Scientist: The target is the bacterial large ribosomal subunit protein uL29: MRAKELRELTVEELEHELREATQSIFNLRVQTASGQQLDNVKRFRELRRDIARMKTVLGEKKRIQPEG

The starting binder is: LQELVKELVDLVQELQGAKSPKDKRETIKKIEKAAKKLKKEIAKKEEELKNSKDEKAKRHLRDIKLLVADAELFVQVVKDELANQ

Colleague: All the structures and binding outcomes here are predicted by computation, and none is measured.

Scientist: With the starting binder as the reference, does D70A+F74Y reduce binding?

Colleague: No, predicted binding holds, and the reference stays. Both swaps sit in the binder's third helix. D70 forms salt bridges with the target's R29 and R48; alanine gives those up but lies against F26 and R29. Tyrosine keeps phenylalanine's contacts with the target's R19, T22 and Q23, adding a hydrogen bond to Q23. Either the effects cancel or neither matters much.

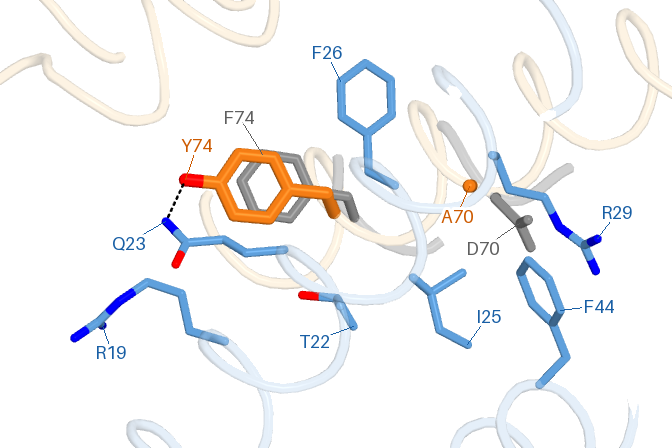
F74Y and D70A near the target's R19, Q23, F26 and R29, with old side chains gray, new ones orange and target residues blue. Throughout, dashed lines are the polar contacts of just the one model drawn; the description keeps to bonds found in a majority of the models.

Scientist: Which way does affinity move with D70T+V77T+N84F?

Colleague: Downward, in the prediction. T70 hydrogen-bonds to the target's R29 in place of the salt bridges. V77 rests on the target's L18 and R19, while the more polar threonine reaches only L18. F84 trades a hydrogen bond to the target's E15 for contact with V11. Any of these could contribute.

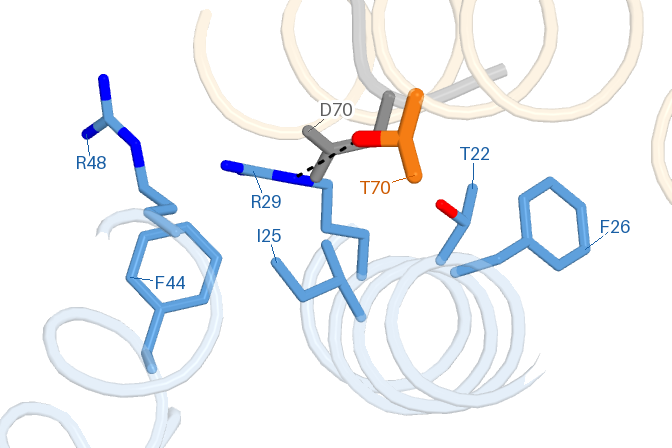
D70T beside the target's I25, F26, R29 and R48.

Scientist: Quick check on F74H+V77M: gain, loss or wash?

Colleague: A large predicted loss. The variant has no reliable placement on the target, so there are no new contacts to read. Both swaps alter the hydrophobic patch covering the target's L18, R19, T22 and Q23, and I can't separate their effects.

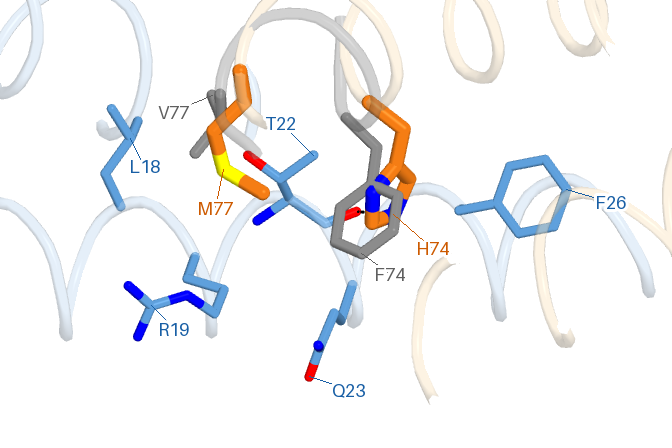
F74H and V77M with the target's L18, R19, T22 and Q23.

Scientist: After Q16N+L73Y+F74Y, does the binder attach better?

Colleague: No, it is predicted to attach less well. In the first helix, the shorter N16 hydrogen-bonds to the target's Q23 instead of N27. Y73 gains a hydrogen bond to the target's K55 but loses leucine's contact with I51, and Y74 again bonds to Q23. The new hydrogen bonds apparently don't repay what is lost.

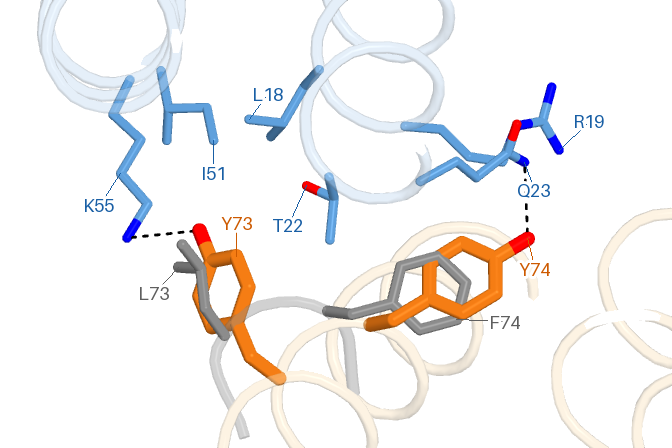
F74Y and L73Y near the target's T22, Q23, I51 and K55.

Scientist: Is V12F+D70W bad news for binding?

Colleague: Yes, predicted binding suffers badly, and no convincing complex emerges. V12 in the first helix and D70 in the third both touch the target's F26. Putting large rings in their place may crowd it.

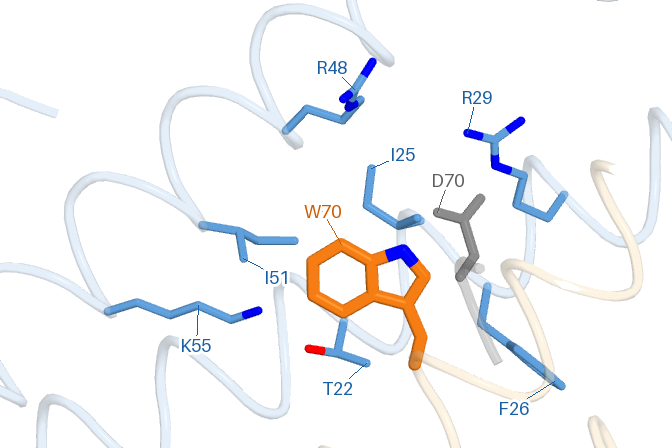
D70W among the target's I25, F26, R29 and R48.

Scientist: Does K24I+F74G+E81F retain, exceed or fall short of the reference's binding?

Colleague: It falls short, as modelled. Isoleucine in the second helix removes a positive charge near the target's R19 and makes no lasting contact. But G74 only grazes the target's T22, and F81 lies against E15, giving up glutamate's salt bridge to R19. Lost packing and charge pairing probably outweigh any relief from repulsion.

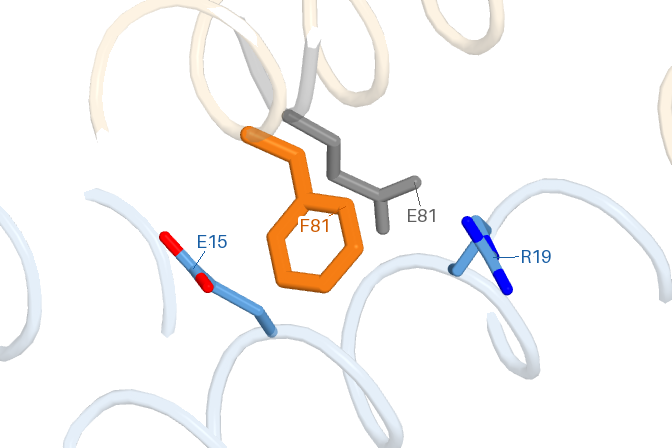
E81F beside the target's E15 and R19.

Scientist: Does L73E+F74H+N84S reduce binding?

Colleague: No, it increases predicted binding, and this variant becomes the reference. Where leucine touched the target's T22 and I51, E73 keeps T22 and forms salt bridges with R48 and K55. H74 covers the same residues as phenylalanine, adding hydrogen bonds to the target's T22 and Q23 and the backbone of R19 and Q23. S84 preserves the bond to the target's E15.

Scientist: How does that square with the earlier F74H variant?

Colleague: Histidine came with V77M there, so its companions matter. Here an acid meets basic residues and a polar ring meets polar ones, which plausibly explains the gain, though no swap earns the credit alone.

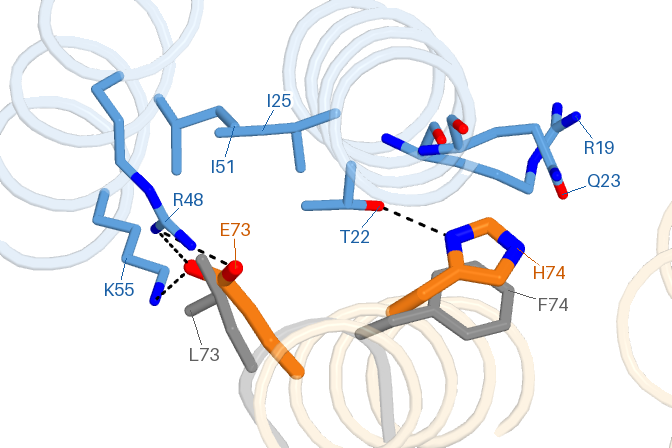
F74H and L73E with the target's R19, T22, Q23, R48 and K55.

Scientist: Which direction does affinity take with Q16N+D70W+E81K?

Colleague: Sharply downward in the prediction, with no dependable binding arrangement. N16 shortens a side chain touching the target's Q23, tryptophan again brings bulk beside F26, and K81 puts a positive charge where glutamate paired with R19. Crowding and repulsion are reasonable suspects.

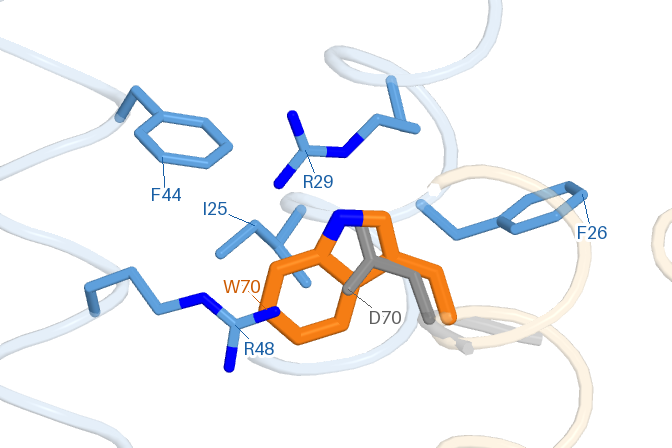
D70W, with the variant laid onto the earlier design's pose, near the target's F26, R29 and R48.

Scientist: E32D+D70E+S84N: gain, loss or wash?

Colleague: A predicted wash, so the reference stands. The binder's position 32, in the second helix, makes no consistent contact either way. E70 keeps the salt bridge to the target's R29, loses the one to R48, and touches I25 instead of F26. Asparagine at 84 bonds to the target's E15 just as serine does.

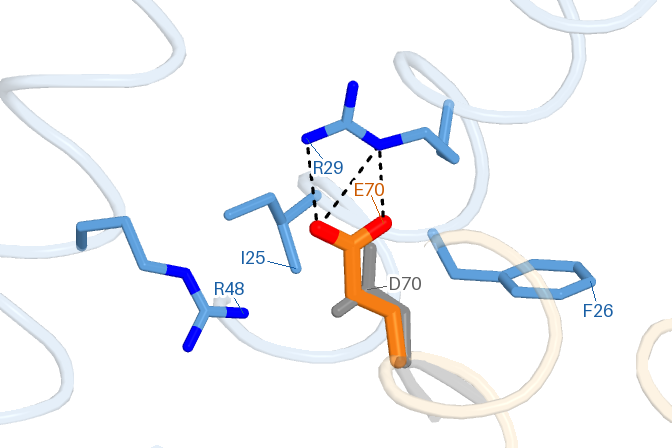
D70E near the target's I25, F26, R29 and R48.

Scientist: Does H74S+V77G make the binder attach better?

Colleague: No, modelled attachment is far weaker, and the binder's placement is uncertain. The swaps remove the ring lying on the target's R19, T22 and Q23, and the valine covering L18 and R19. That likely hollows out the interface, and glycine may also loosen the helix.

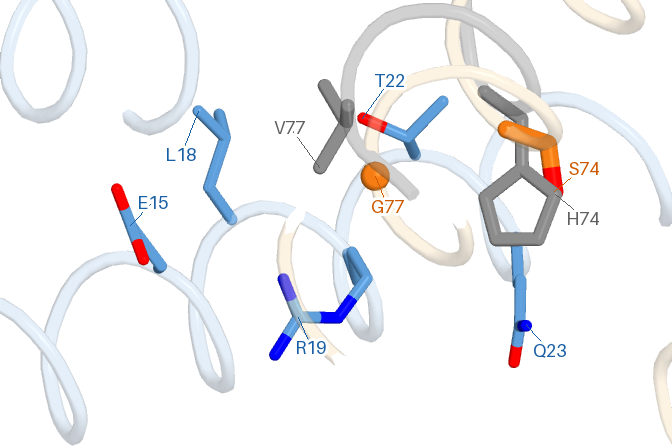
H74S and V77G facing the target's L18, R19, T22 and Q23.

Scientist: Does V9M+L67F+E81L spell trouble for binding?

Colleague: Yes, predicted binding drops steeply, leaving no trustworthy complex to inspect. In the reference, V9 touches the target's V30, and L67 fits against F26, R29 and V30. Larger residues may not fit there, and leucine at 81 cannot form a salt bridge with the target's R19.

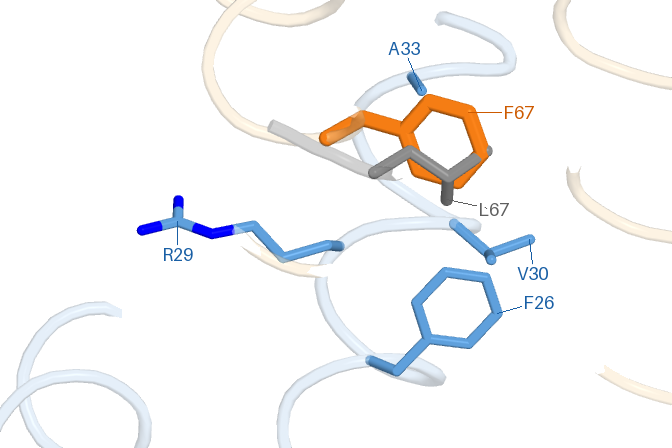
L67F beside the target's F26, R29, V30 and A33.

Scientist: Does A71I+S84R match, beat or trail the reference?

Colleague: It trails in predicted binding. I71 touches the target's F26 as alanine does, but the binder's L67 loses contact with V30 and its D70 with F26, perhaps displaced by the added bulk. R84 turns the hydrogen bond to the target's E15 into a salt bridge, yet also approaches the positively charged K62.

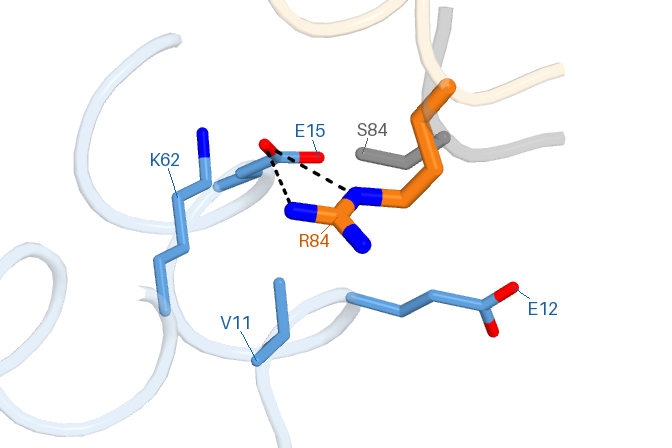
S84R near the target's V11, E15 and K62.

Scientist: Does L66Y+E73W weaken binding?

Colleague: Yes, greatly, according to the prediction, which finds no clear way for the pair to fit. Tyrosine replaces a leucine resting on the target's R29, and tryptophan removes the acid paired with R48 and K55. Extra bulk, lost charge or both could be responsible.

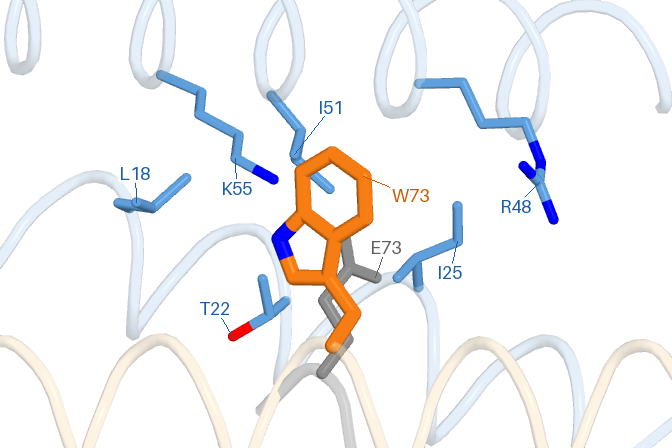
E73W among the target's T22, R48, I51 and K55.

Scientist: Where does affinity go with L67T+H74N?

Colleague: A long way down, as computed. T67 keeps the target's F26 but loses leucine's contacts with R29 and V30. N74 touches only the target's T22, bonding to its backbone, where histidine also spans R19 and Q23. Both positions seem to need enough side chain to cover their patch.

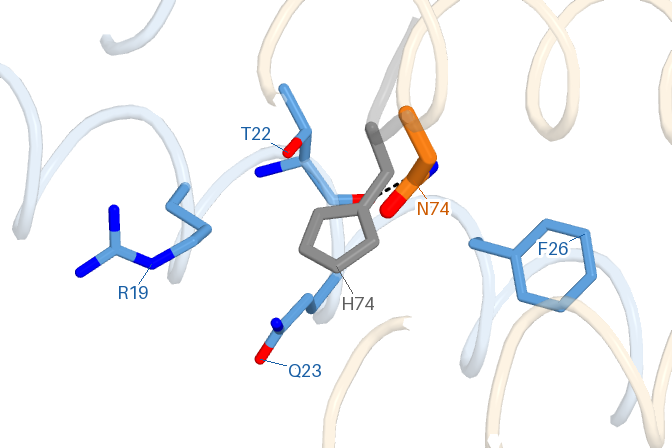
H74N with the target's R19, T22, Q23 and F26.

Scientist: Is Q13R+Q16F a gain, a loss or a wash?

Colleague: A predicted gain, making it the reference. Both swaps are in the first helix. Q13 has no steady contact, and arginine only brushes the target's N27 and V30. F16 keeps glutamine's contact with the target's Q23 and extends to F26. That meeting of aromatic rings is the likelier cause, though it isn't isolated. The gain comes despite the binder's H74 losing a hydrogen bond to Q23.

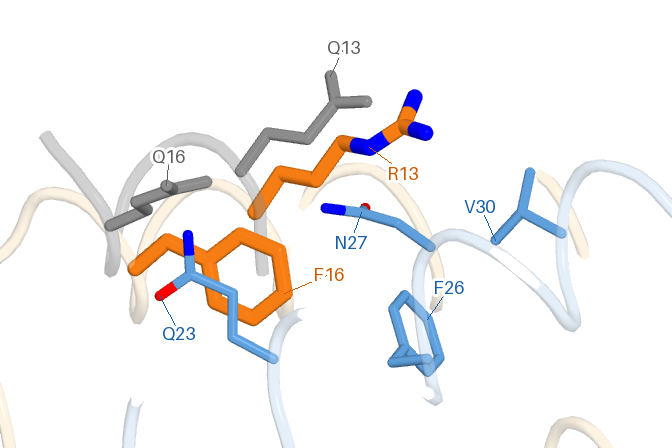
Q16F and Q13R near the target's Q23, F26, N27 and V30.

Scientist: With V12A+D70G, is attachment any better?

Colleague: No, it is predicted to be much poorer. A12 still touches the target's F26, but G70 loses aspartate's salt bridges and hardly meets F26 or R29. The binder gains contacts near the target's T32 and A33, while its E73 loses T22 and R48 and its H74 stops resting on R19. That suggests a shifted interface, perhaps from thinner packing or a more flexible helix.

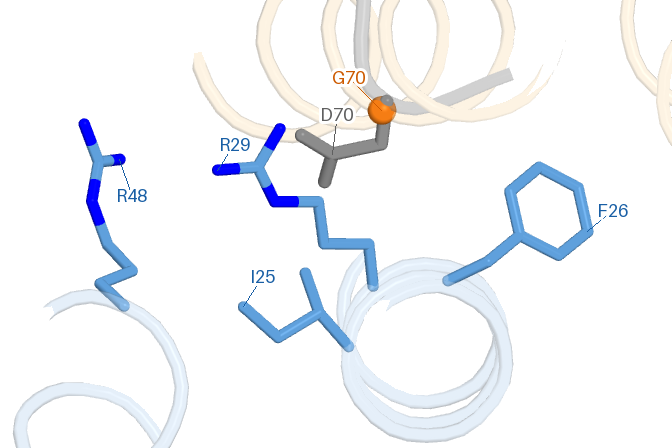
D70G facing the target's I25, F26, R29 and R48.

Scientist: Is L66V+D70S bad news?

Colleague: No, the prediction is neutral, and the reference is unchanged. Valine rests on the target's R29 as leucine does. S70 gives up the salt bridges but stays against the target's F26 and R29 and hydrogen-bonds to the F26 backbone. Position 70 again seems able to do without its charge.

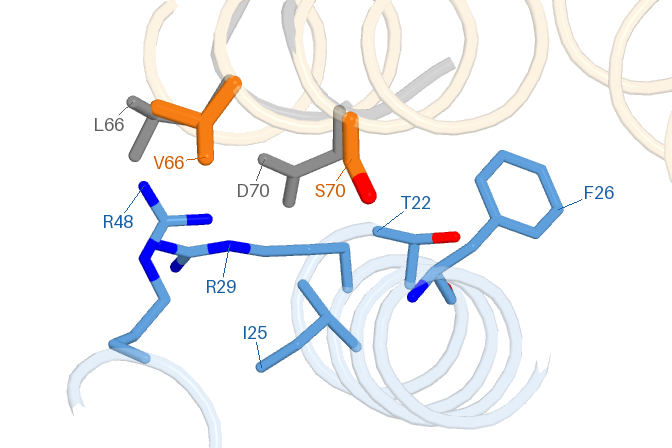
D70S and L66V near the target's I25, F26 and R29.

Scientist: Does K30R+D70A retain, exceed or fall short of the reference's binding?

Colleague: It exceeds it in the prediction and becomes the reference. The binder's position 30, in the second helix, has no stable target contact before or after. A70 drops the salt bridges to the target's R29 and R48 but stays against F26 and R29. The binder's D63 now reaches T32, and its L67 reaches A33.

Scientist: Why would that differ from D70A+F74Y?

Colleague: Alanine favors helices and may allow a closer fit, while the binder now has E73 to pair with the target's R48. That is an inference, and an indirect effect of K30R remains possible.

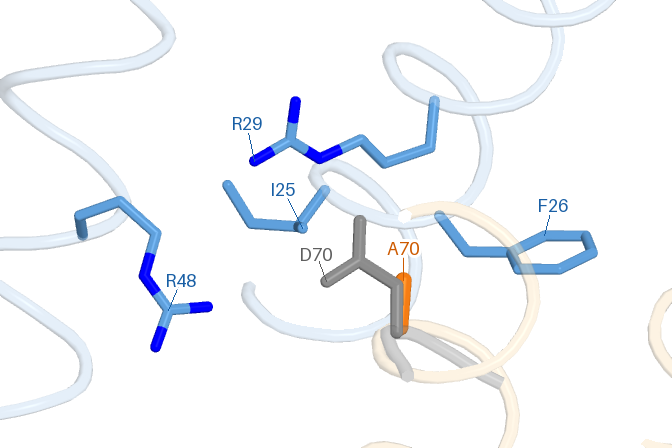
D70A beside the target's I25, F26, R29 and R48.

Scientist: Does E14G+S20T reduce binding?

Colleague: No, computed binding holds, and the swaps aren't kept. Neither position 14 in the first helix nor 20 in the following loop steadily touches the target, before or after. The binder's H60 gains a hydrogen bond to the backbone of the target's A33, without evident benefit.

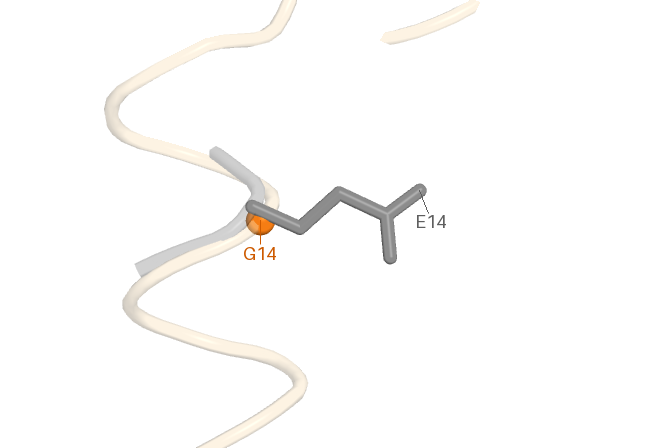
E14G, with no target residue close enough to be drawn.

Scientist: Which design is best overall?

Colleague: The one carrying Q13R+Q16F+K30R+D70A+L73E+F74H+N84S. It is predicted to bind far better than the start, with a confidently modelled interface: LQELVKELVDLVRELFGAKSPKDKRETIKRIEKAAKKLKKEIAKKEEELKNSKDEKAKRHLRDIKLLVAAAEEHVQVVKDELASQ

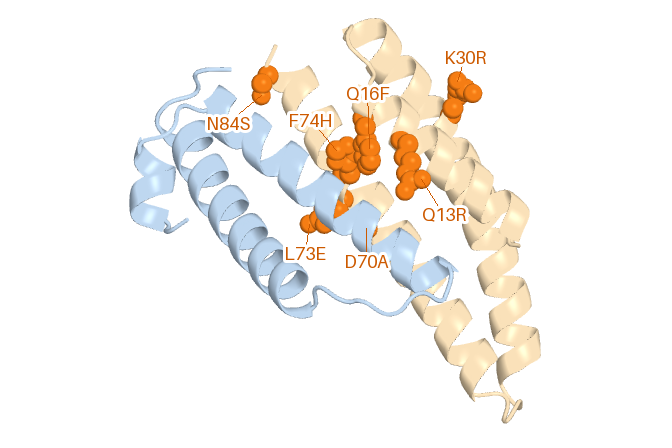
The whole final complex, with the target pale blue, the binder pale orange and side chains that differ from the start as orange spheres.

Scientist: So what does this target want from a binder?

Colleague: The predictions favor hydrophobic side chains around the target's F26, supplied by the binder's V9, V12, F16, L67, A70 and A71. Position 70 does well with alanine and tolerates serine or an acid, while leucine or valine at 66 covers the target's R29.

Further along the third helix, they favor glutamate at 73 for the target's R48 and K55, histidine at 74 across R19, T22 and Q23, and valine at 77 on L18 and R19. Glutamate at 81 pairs with the target's R19, and serine or asparagine at 84 bonds to E15.

They argue against large rings at binder positions 12, 66, 67, 70 and 73, glycine at 70, 74 or 77, smaller side chains at 67 or 74, and losing the acid at 81. Since the swaps come in groups, those warnings apply most firmly to the combinations tried.